# Designing a minibinder against a Bacillus LXG domain-containing protein

Target, an LXG domain-containing protein from Bacillus: MGKQPLTEEQFSFVQQYVDLLTTIEEGFVYVINSFEDYSKTESDQMLSDIFAALYQVANVNETLQSIFADDIQEVIDRFETVAEQASQLNGFFNDQRMKEQVIKESLYPAFHAWAQEMEQVLAPYVRI

Starting binder: MKRFKKIRRKLLLLIVDLAEMFLEKADDPKRTYDLKFFRRAREALEEDEEEDEDEDEDEEEFEEFADMVIELFAELFK

Predicted starting complex, target first:
């Protein structure tokens, strides 16, 4: 129950949030593809931008709860799994092999799975 | 190079866009300075489109900018 149509402002906000998740996905793919490339500096900068974006996602998730209440709470809570994988890179940003392993095997898979669930629960409210 | 800049620009613009939406909805006079900051940030990001390669070594400047955006968001989400 409790479900109601979004206001125009809420719709725009949710659409921007979904666009952010899609763009983070693009950033991860770029970083992973660059592991076969010698362009380390651009990969490090993109990863830093991704972390800033993930921080914004965490901040926005609380506002999303107030809009949707219990409808999406379980999926929002699972974002902590993504944050845990990201924290594995703290202190290892200079270790290229560790970065590649954590990103390819832990962080990106966790983000991708979570973002897909989030887009699915938000799809009825926006045009994805 | 072009793909890197496009993705980076989109990420930062989306971070800024979400921040601006919160600040405008809050209608808080204390946030007027924050809105001006984010609007300047948007303009700087849009100027980056010129494909100038000088930014390859400017990680420090960009990180300072990103830190300021994050700091304002932390205040918003208290």
């Amino acid at each position: 129950m409790g479900k109601q149509p979004l206001t125009e402002e809420q719709f725009s906000f949710v659409q921007q949030y979904v666009d952010l998740l899609t763009t983070i996905e693009e950033g991860f793919v770029y970083v992973i593809n660059s592991f076969e490339d010698y362009s380390k500096t651009e990969s490090d900068q993109m990863l830093s931008d991704i972390f800033a974006a993930l921080y914004q996602v965490a901040n926005v998730n609380e506002t999303l709860q107030s809009i949707f209440a219990d409808d999406i709470q379980e999926v929002i809570d699972r974002f902590e799994t993504v944050a845990e994988q990201a924290s594995q890179l703290n202190g290892f940003f200079n270790d290229q092999r560790m970065k590649e392993q954590v990103i390819k095997e832990s962080l990106y898979p966790a983000f991708h799975a979570w973002a897909q669930e989030m887009e699915q629960v938000l799809a009825p409210y926006v045009r994805i | 190079m072009k793909r890197f800049k496009k993705i980076r620009r989109k990420l930062l613009l989306l971070i800024v866009d979400l921040a601006e939406m919160f600040l405008e909805k809050a209608d808080d006079p204390k946030r007027t300075y924050d809105l001006k900051f984010f609007r300047r940030a948007r303009e700087a990001l849009e100027e980056d489109e010129e494909e100038d390669e000088d930014e390859d070594e400017d990680e420090e400047e960009f990180e300072e900018f990103a830190d300021m955006v994050i700091e304002l968001f932390a205040e918003l989400f208290k």

All structures and binding effects described here are computed predictions, not measurements.

## The first helix and the edge of the third

The first variant swaps binder Asp17 to Ser and Lys25 to Leu, and is expected to help binding. Position 17 only grazes target Gln16 either way. Position 25 trades a salt bridge with target Glu9 for light contact with Phe13 and Thr63, a patch that may suit a nonpolar side chain. Neither swap can be credited separately, and both enter the current lead.

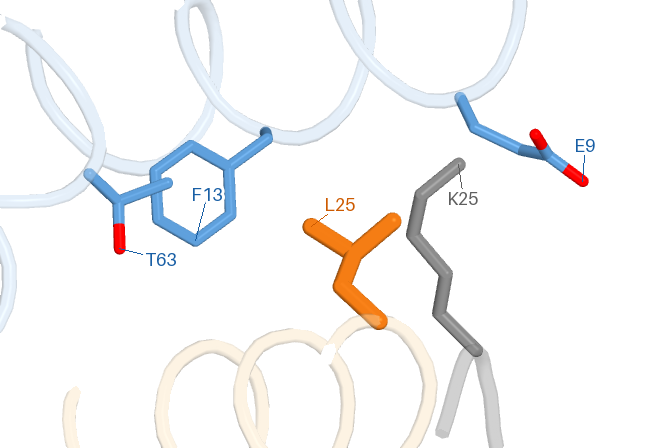
Lys25 to Leu beside target Glu9, Phe13 and Thr63, with the old side chain gray, the new one orange and target residues blue. Each close-up shows one of several predicted models, with close polar atoms joined by dashes; some don't hold up in repeat predictions, and the text doesn't count them.

Changing binder Leu14 to Ala is predicted to be tolerated, with no clear gain. Leucine rests against target Gln16, Asp19 and Leu20, whereas alanine reaches only Leu20. The lost contacts with polar residues apparently contribute little. The current lead is unchanged.

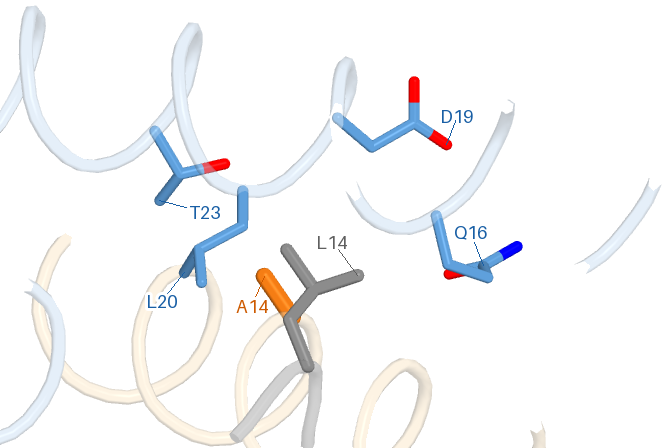
Leu14 to Ala near target Gln16, Asp19, Leu20 and Thr23.

In the binder's third helix, Ala74 to Glu is predicted to be advantageous and joins the current lead. Alanine has no steady target contact, while the longer glutamate brushes Ala52 and Tyr55. So light a touch does not fully explain the gain.

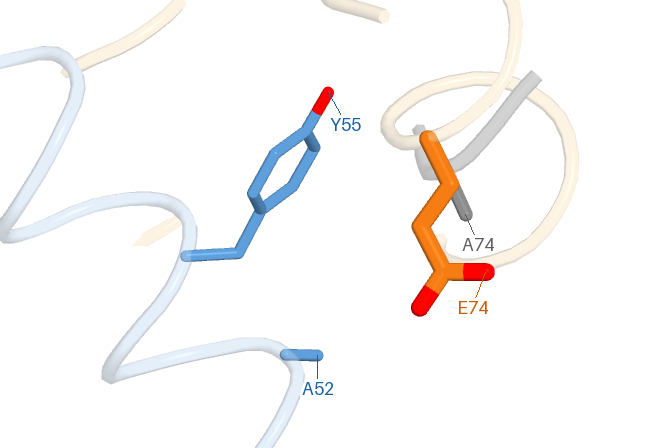
Ala74 to Glu near target Ala52 and Tyr55.

Combining binder Arg3 to Leu with Ser17 to Asp is expected to hurt, and is not kept. Position 3 still lies against target Tyr30 and position 17 still skims Gln16, so the contacts offer no explanation. Both swaps make the binder more negative, which may be unfavorable against an acidic target.

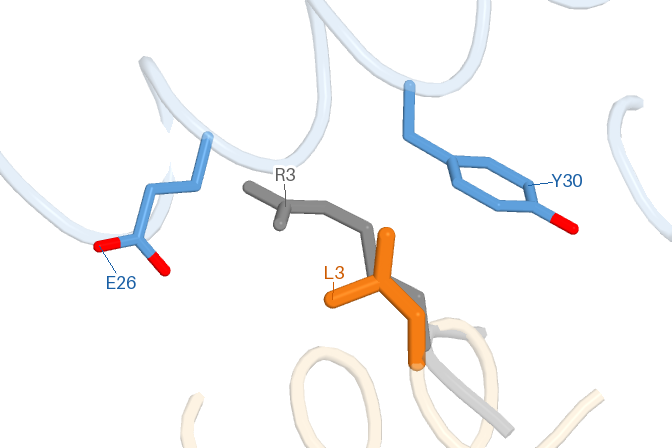
Arg3 to Leu near target Glu26 and Tyr30.

Together, binder Leu14 to Ala, Met21 to Ala and Ile70 to Leu are expected to make little difference, so the current lead stands. Ala14 again meets only target Leu20. Ala21 keeps Phe13 and exchanges Ser12 for Gln16, while Leu70 settles against Ala52, which isoleucine only grazes. Small gains and losses may cancel.

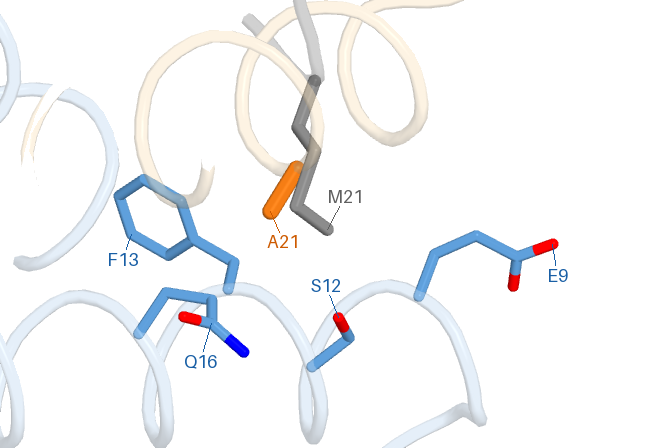
Met21 to Ala near target Glu9, Ser12, Phe13 and Gln16.

## Along the binder's N-terminal helix

Binder Phe4 to Val with Lys10 to Glu is predicted to be neutral and is not adopted. Valine retains target Tyr30 and Glu42 but misses Gln45 and Met46. Glu10 still touches Thr23, without lysine's salt bridge to Glu26. Neither the large ring nor that charge pair appears essential.

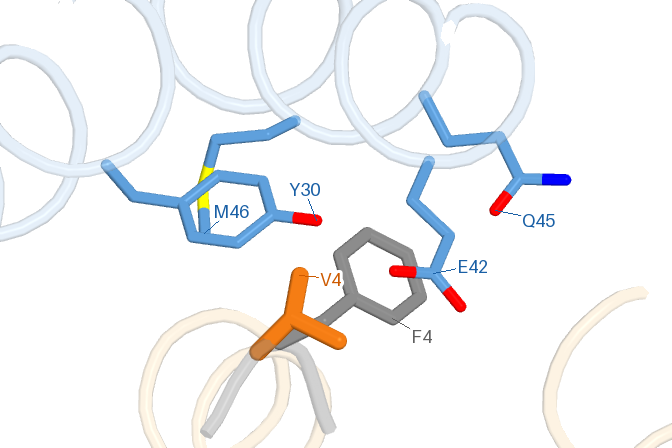
Phe4 to Val near target Tyr30, Glu42, Gln45 and Met46.

The variant with binder Leu11 to His, Leu14 to Asn and Phe73 to Tyr is predicted to be severely damaging and is discarded. No reliable bound arrangement emerges, so the new contacts are unknown. In the current lead, Leu11 nestles against target Thr23, Ile24 and Asp49, Leu14 covers Leu20, and Phe73 meets Tyr55 and Gln56. Putting polar groups into this packing is a plausible cause, though no swap can be singled out.

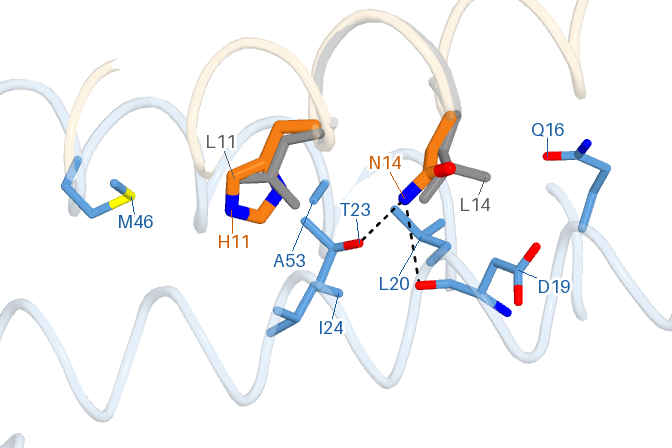
Leu11 to His and Leu14 to Asn, with target Gln16, Asp19, Leu20, Thr23, Ile24, Met46 and Ala53.

Swapping binder Lys10 to Val, Ile15 to Thr and Lys78 to Pro is expected to hurt, and the current lead stays. Val10 loses the salt bridge to target Glu26. Thr15 keeps Ala53 but gives up Ala52 and a backbone hydrogen bond with Gln56, while the terminal Pro78 gains a backbone hydrogen bond with Tyr55. Because the salt bridge seemed dispensable earlier, suspicion falls on the smaller, more polar residue at position 15.

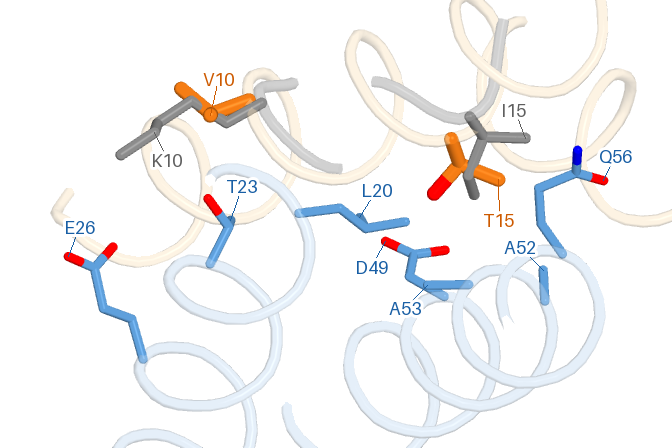
Ile15 to Thr and Lys10 to Val, with target Leu20, Thr23, Glu26, Asp49, Ala52, Ala53 and Gln56.

Binder Phe4 to Trp, Leu14 to Phe and Ser17 to Asn are jointly predicted to be damaging and are dropped. Despite its size, tryptophan loses target Gln45 and Met46. Phe14 touches the same residues as leucine, and Asn17 adds a hydrogen bond to Gln16. The larger rings may fit poorly, and the new bond evidently does not compensate.

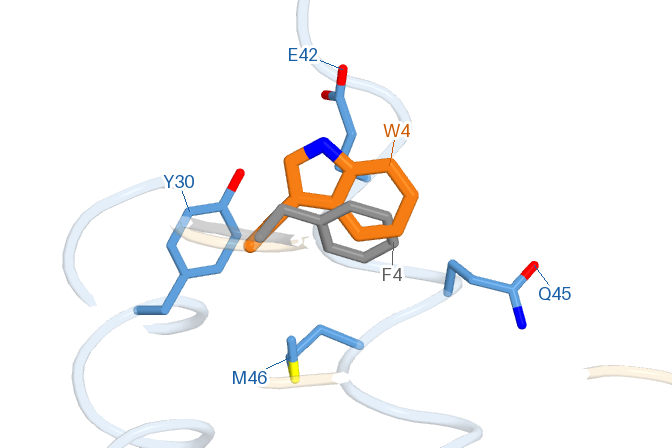
Phe4 to Trp near target Tyr30, Glu42, Gln45 and Met46.

A large loss of binding is predicted for binder Phe4 to Leu, Leu11 to Ala and Phe73 to Ala, so none is kept. Leu4 preserves most of the ring's contacts, but Ala11 only skims target Leu20 and Thr23, and Ala73 scarcely reaches Gln56 and Asn59. Binder Leu18 also slips off Gln56 and Val60. Since even valine is tolerated at position 4, lost packing at 11, 73 or both is the likelier cause.

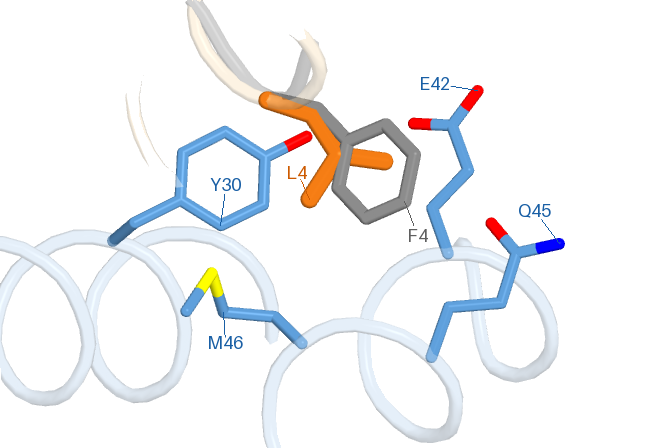
Phe4 to Leu near target Tyr30, Glu42, Gln45 and Met46.

## The second and third helices and their neighbors

Binder Asp34 to Ile, in the second helix, is expected to hurt and is set aside. Neither residue makes steady contact with the target, so any explanation is indirect, perhaps an effect on the binder's own fold.

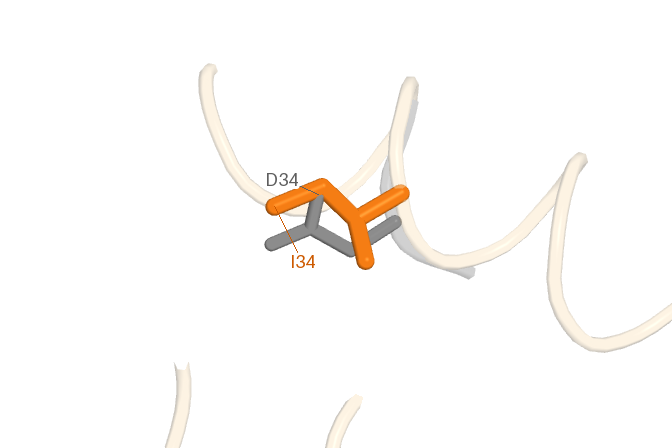
Asp34 to Ile, with no target residue close enough to draw.

The combination of binder Leu14 to Ala, Arg31 to Gln and Phe73 to Ile is predicted to be advantageous and becomes the current lead. Ala14 keeps target Leu20, position 31 stays out of contact in its loop, and Ile73 holds Gln56 while releasing Tyr55. Ala14 alone was neutral, which points to the other swaps or their combination. Position 73 apparently needs no aromatic ring.

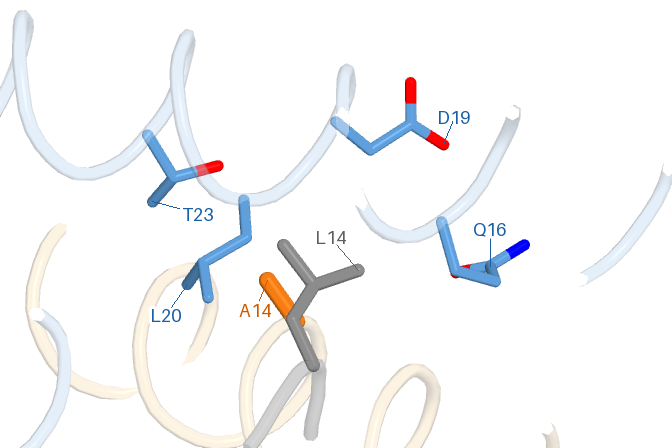
Leu14 to Ala near target Gln16, Asp19, Leu20 and Thr23.

Binder Ala41 to Val, Asp48 to Ala and Ile70 to Leu are expected to help, and all are carried into the current lead. Positions 41 and 48 have no steady target contact, and Leu70 rests on Ala52 as isoleucine does. Elsewhere, binder Ile15 gains packing on target Ala52 and Gln56, and Leu18 regains Val60, although some other contacts fade. The swaps may subtly reseat the first helix.

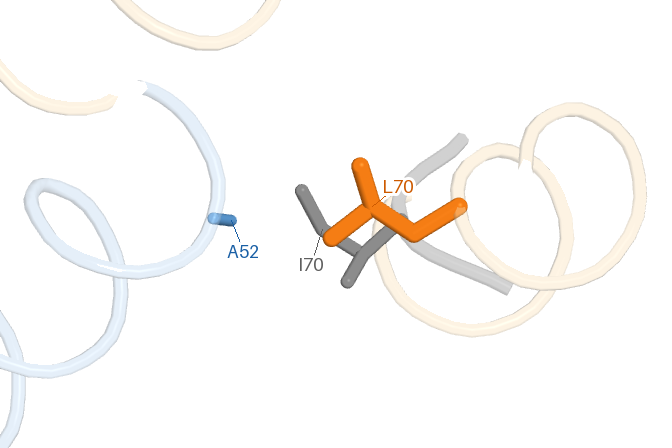
Ile70 to Leu beside target Ala52.

## The rim of the interface

Little change is expected from binder Phe4 to Lys, Met21 to Ala and Glu63 to Lys, and the current lead remains. Lys4 loses target Met46 but keeps Tyr30 and Glu42 and hydrogen-bonds to Gln45, perhaps replacing the bond to Gln45 lost at binder position 63. Ala21 gives up target Ser12.

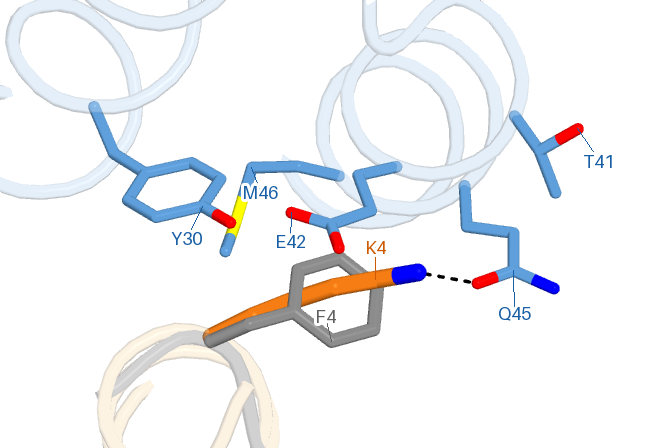
Phe4 to Lys near target Tyr30, Thr41, Glu42, Gln45 and Met46.

On its own, binder Met21 to Ala is predicted to be tolerated without benefit, and is not adopted. Alanine loses target Ser12 but still meets Phe13 and Gln16, suggesting that methionine's extra length adds little.

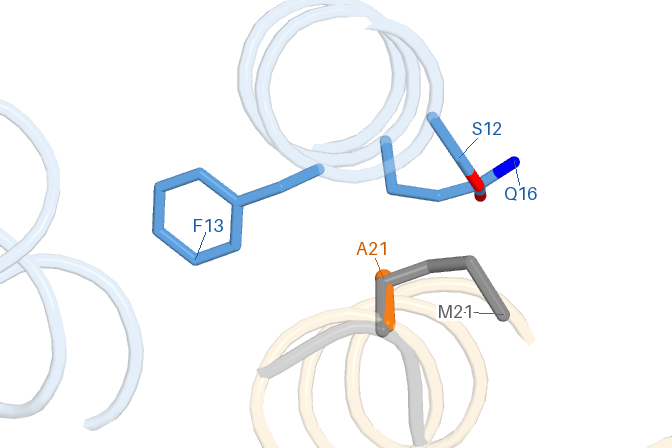
Met21 to Ala near target Ser12, Phe13 and Gln16.

Binder Glu59 to Phe, in the third helix, is expected to hurt and is not kept. Neither side chain steadily touches the target. However, binder Ile15 loses packing on target Ala52 and Gln56, and Leu18 loses Val60, while other contacts form. An indirect shift of the first helix may be responsible.

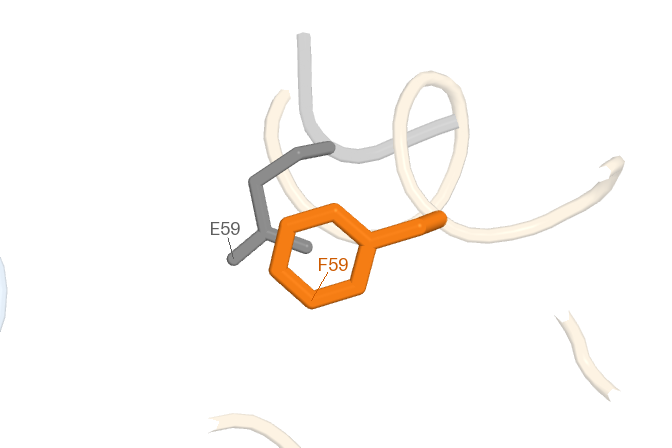
Glu59 to Phe, with no target residue close enough to draw.

## What the target favors

The best design, predicted to bind far better than the start and with a confidently modelled interface, is: MKRFKKIRRKLLLAIVSLAEMFLELADDPKQTYDLKFFRRVREALEEAEEEDEDEDEDEEEFEEFADMVLELIEELFK

It carries Leu14 to Ala, Asp17 to Ser, Lys25 to Leu, Arg31 to Gln, Ala41 to Val, Asp48 to Ala, Ile70 to Leu, Phe73 to Ile and Ala74 to Glu.

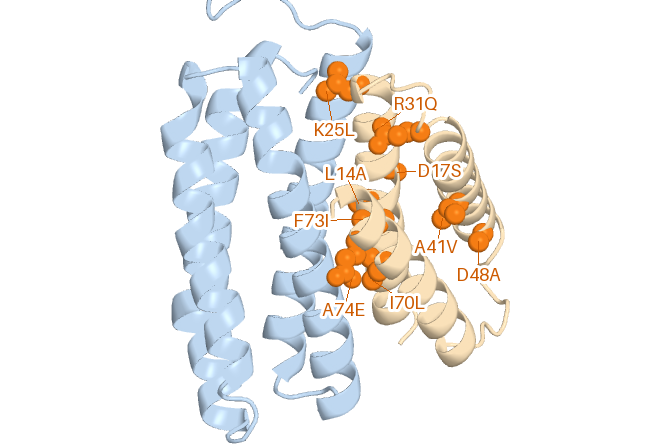
The whole final complex, with the target pale blue, the binder pale orange and side chains that differ from the start as orange spheres.

The predictions favor a helix with a row of medium-sized hydrophobic side chains. Binder Leu11 lies against target Thr23, Ile24 and Asp49, Ile15 against Ala52, Ala53 and Gln56, and Leu18 against Phe13, Gln16, Tyr17 and Val60. Binder Phe22 and Leu25 extend the row over target Phe13, Thr63 and Ile67, and Arg8 forms a salt bridge with target Asp49. Positions 8, 18 and 22 are never varied, so their importance is inferred from contacts alone. The third helix adds Leu70 on target Ala52 and Phe77 on Asn59 and Val60, and glutamate is favored over alanine at binder position 74.

Binder positions 4, 10, 14 and 21 look more permissive: alanine suffices at 14 and 21, and valine or lysine is tolerated at 4. The predictions argue against small or polar residues at 11 and 15, alanine or tyrosine at 73, and larger rings at 4 and 14, though each appears only alongside other swaps. They also disfavor isoleucine at 34 and phenylalanine at 59, where replacing an acidic residue is expected to hurt even without direct target contact.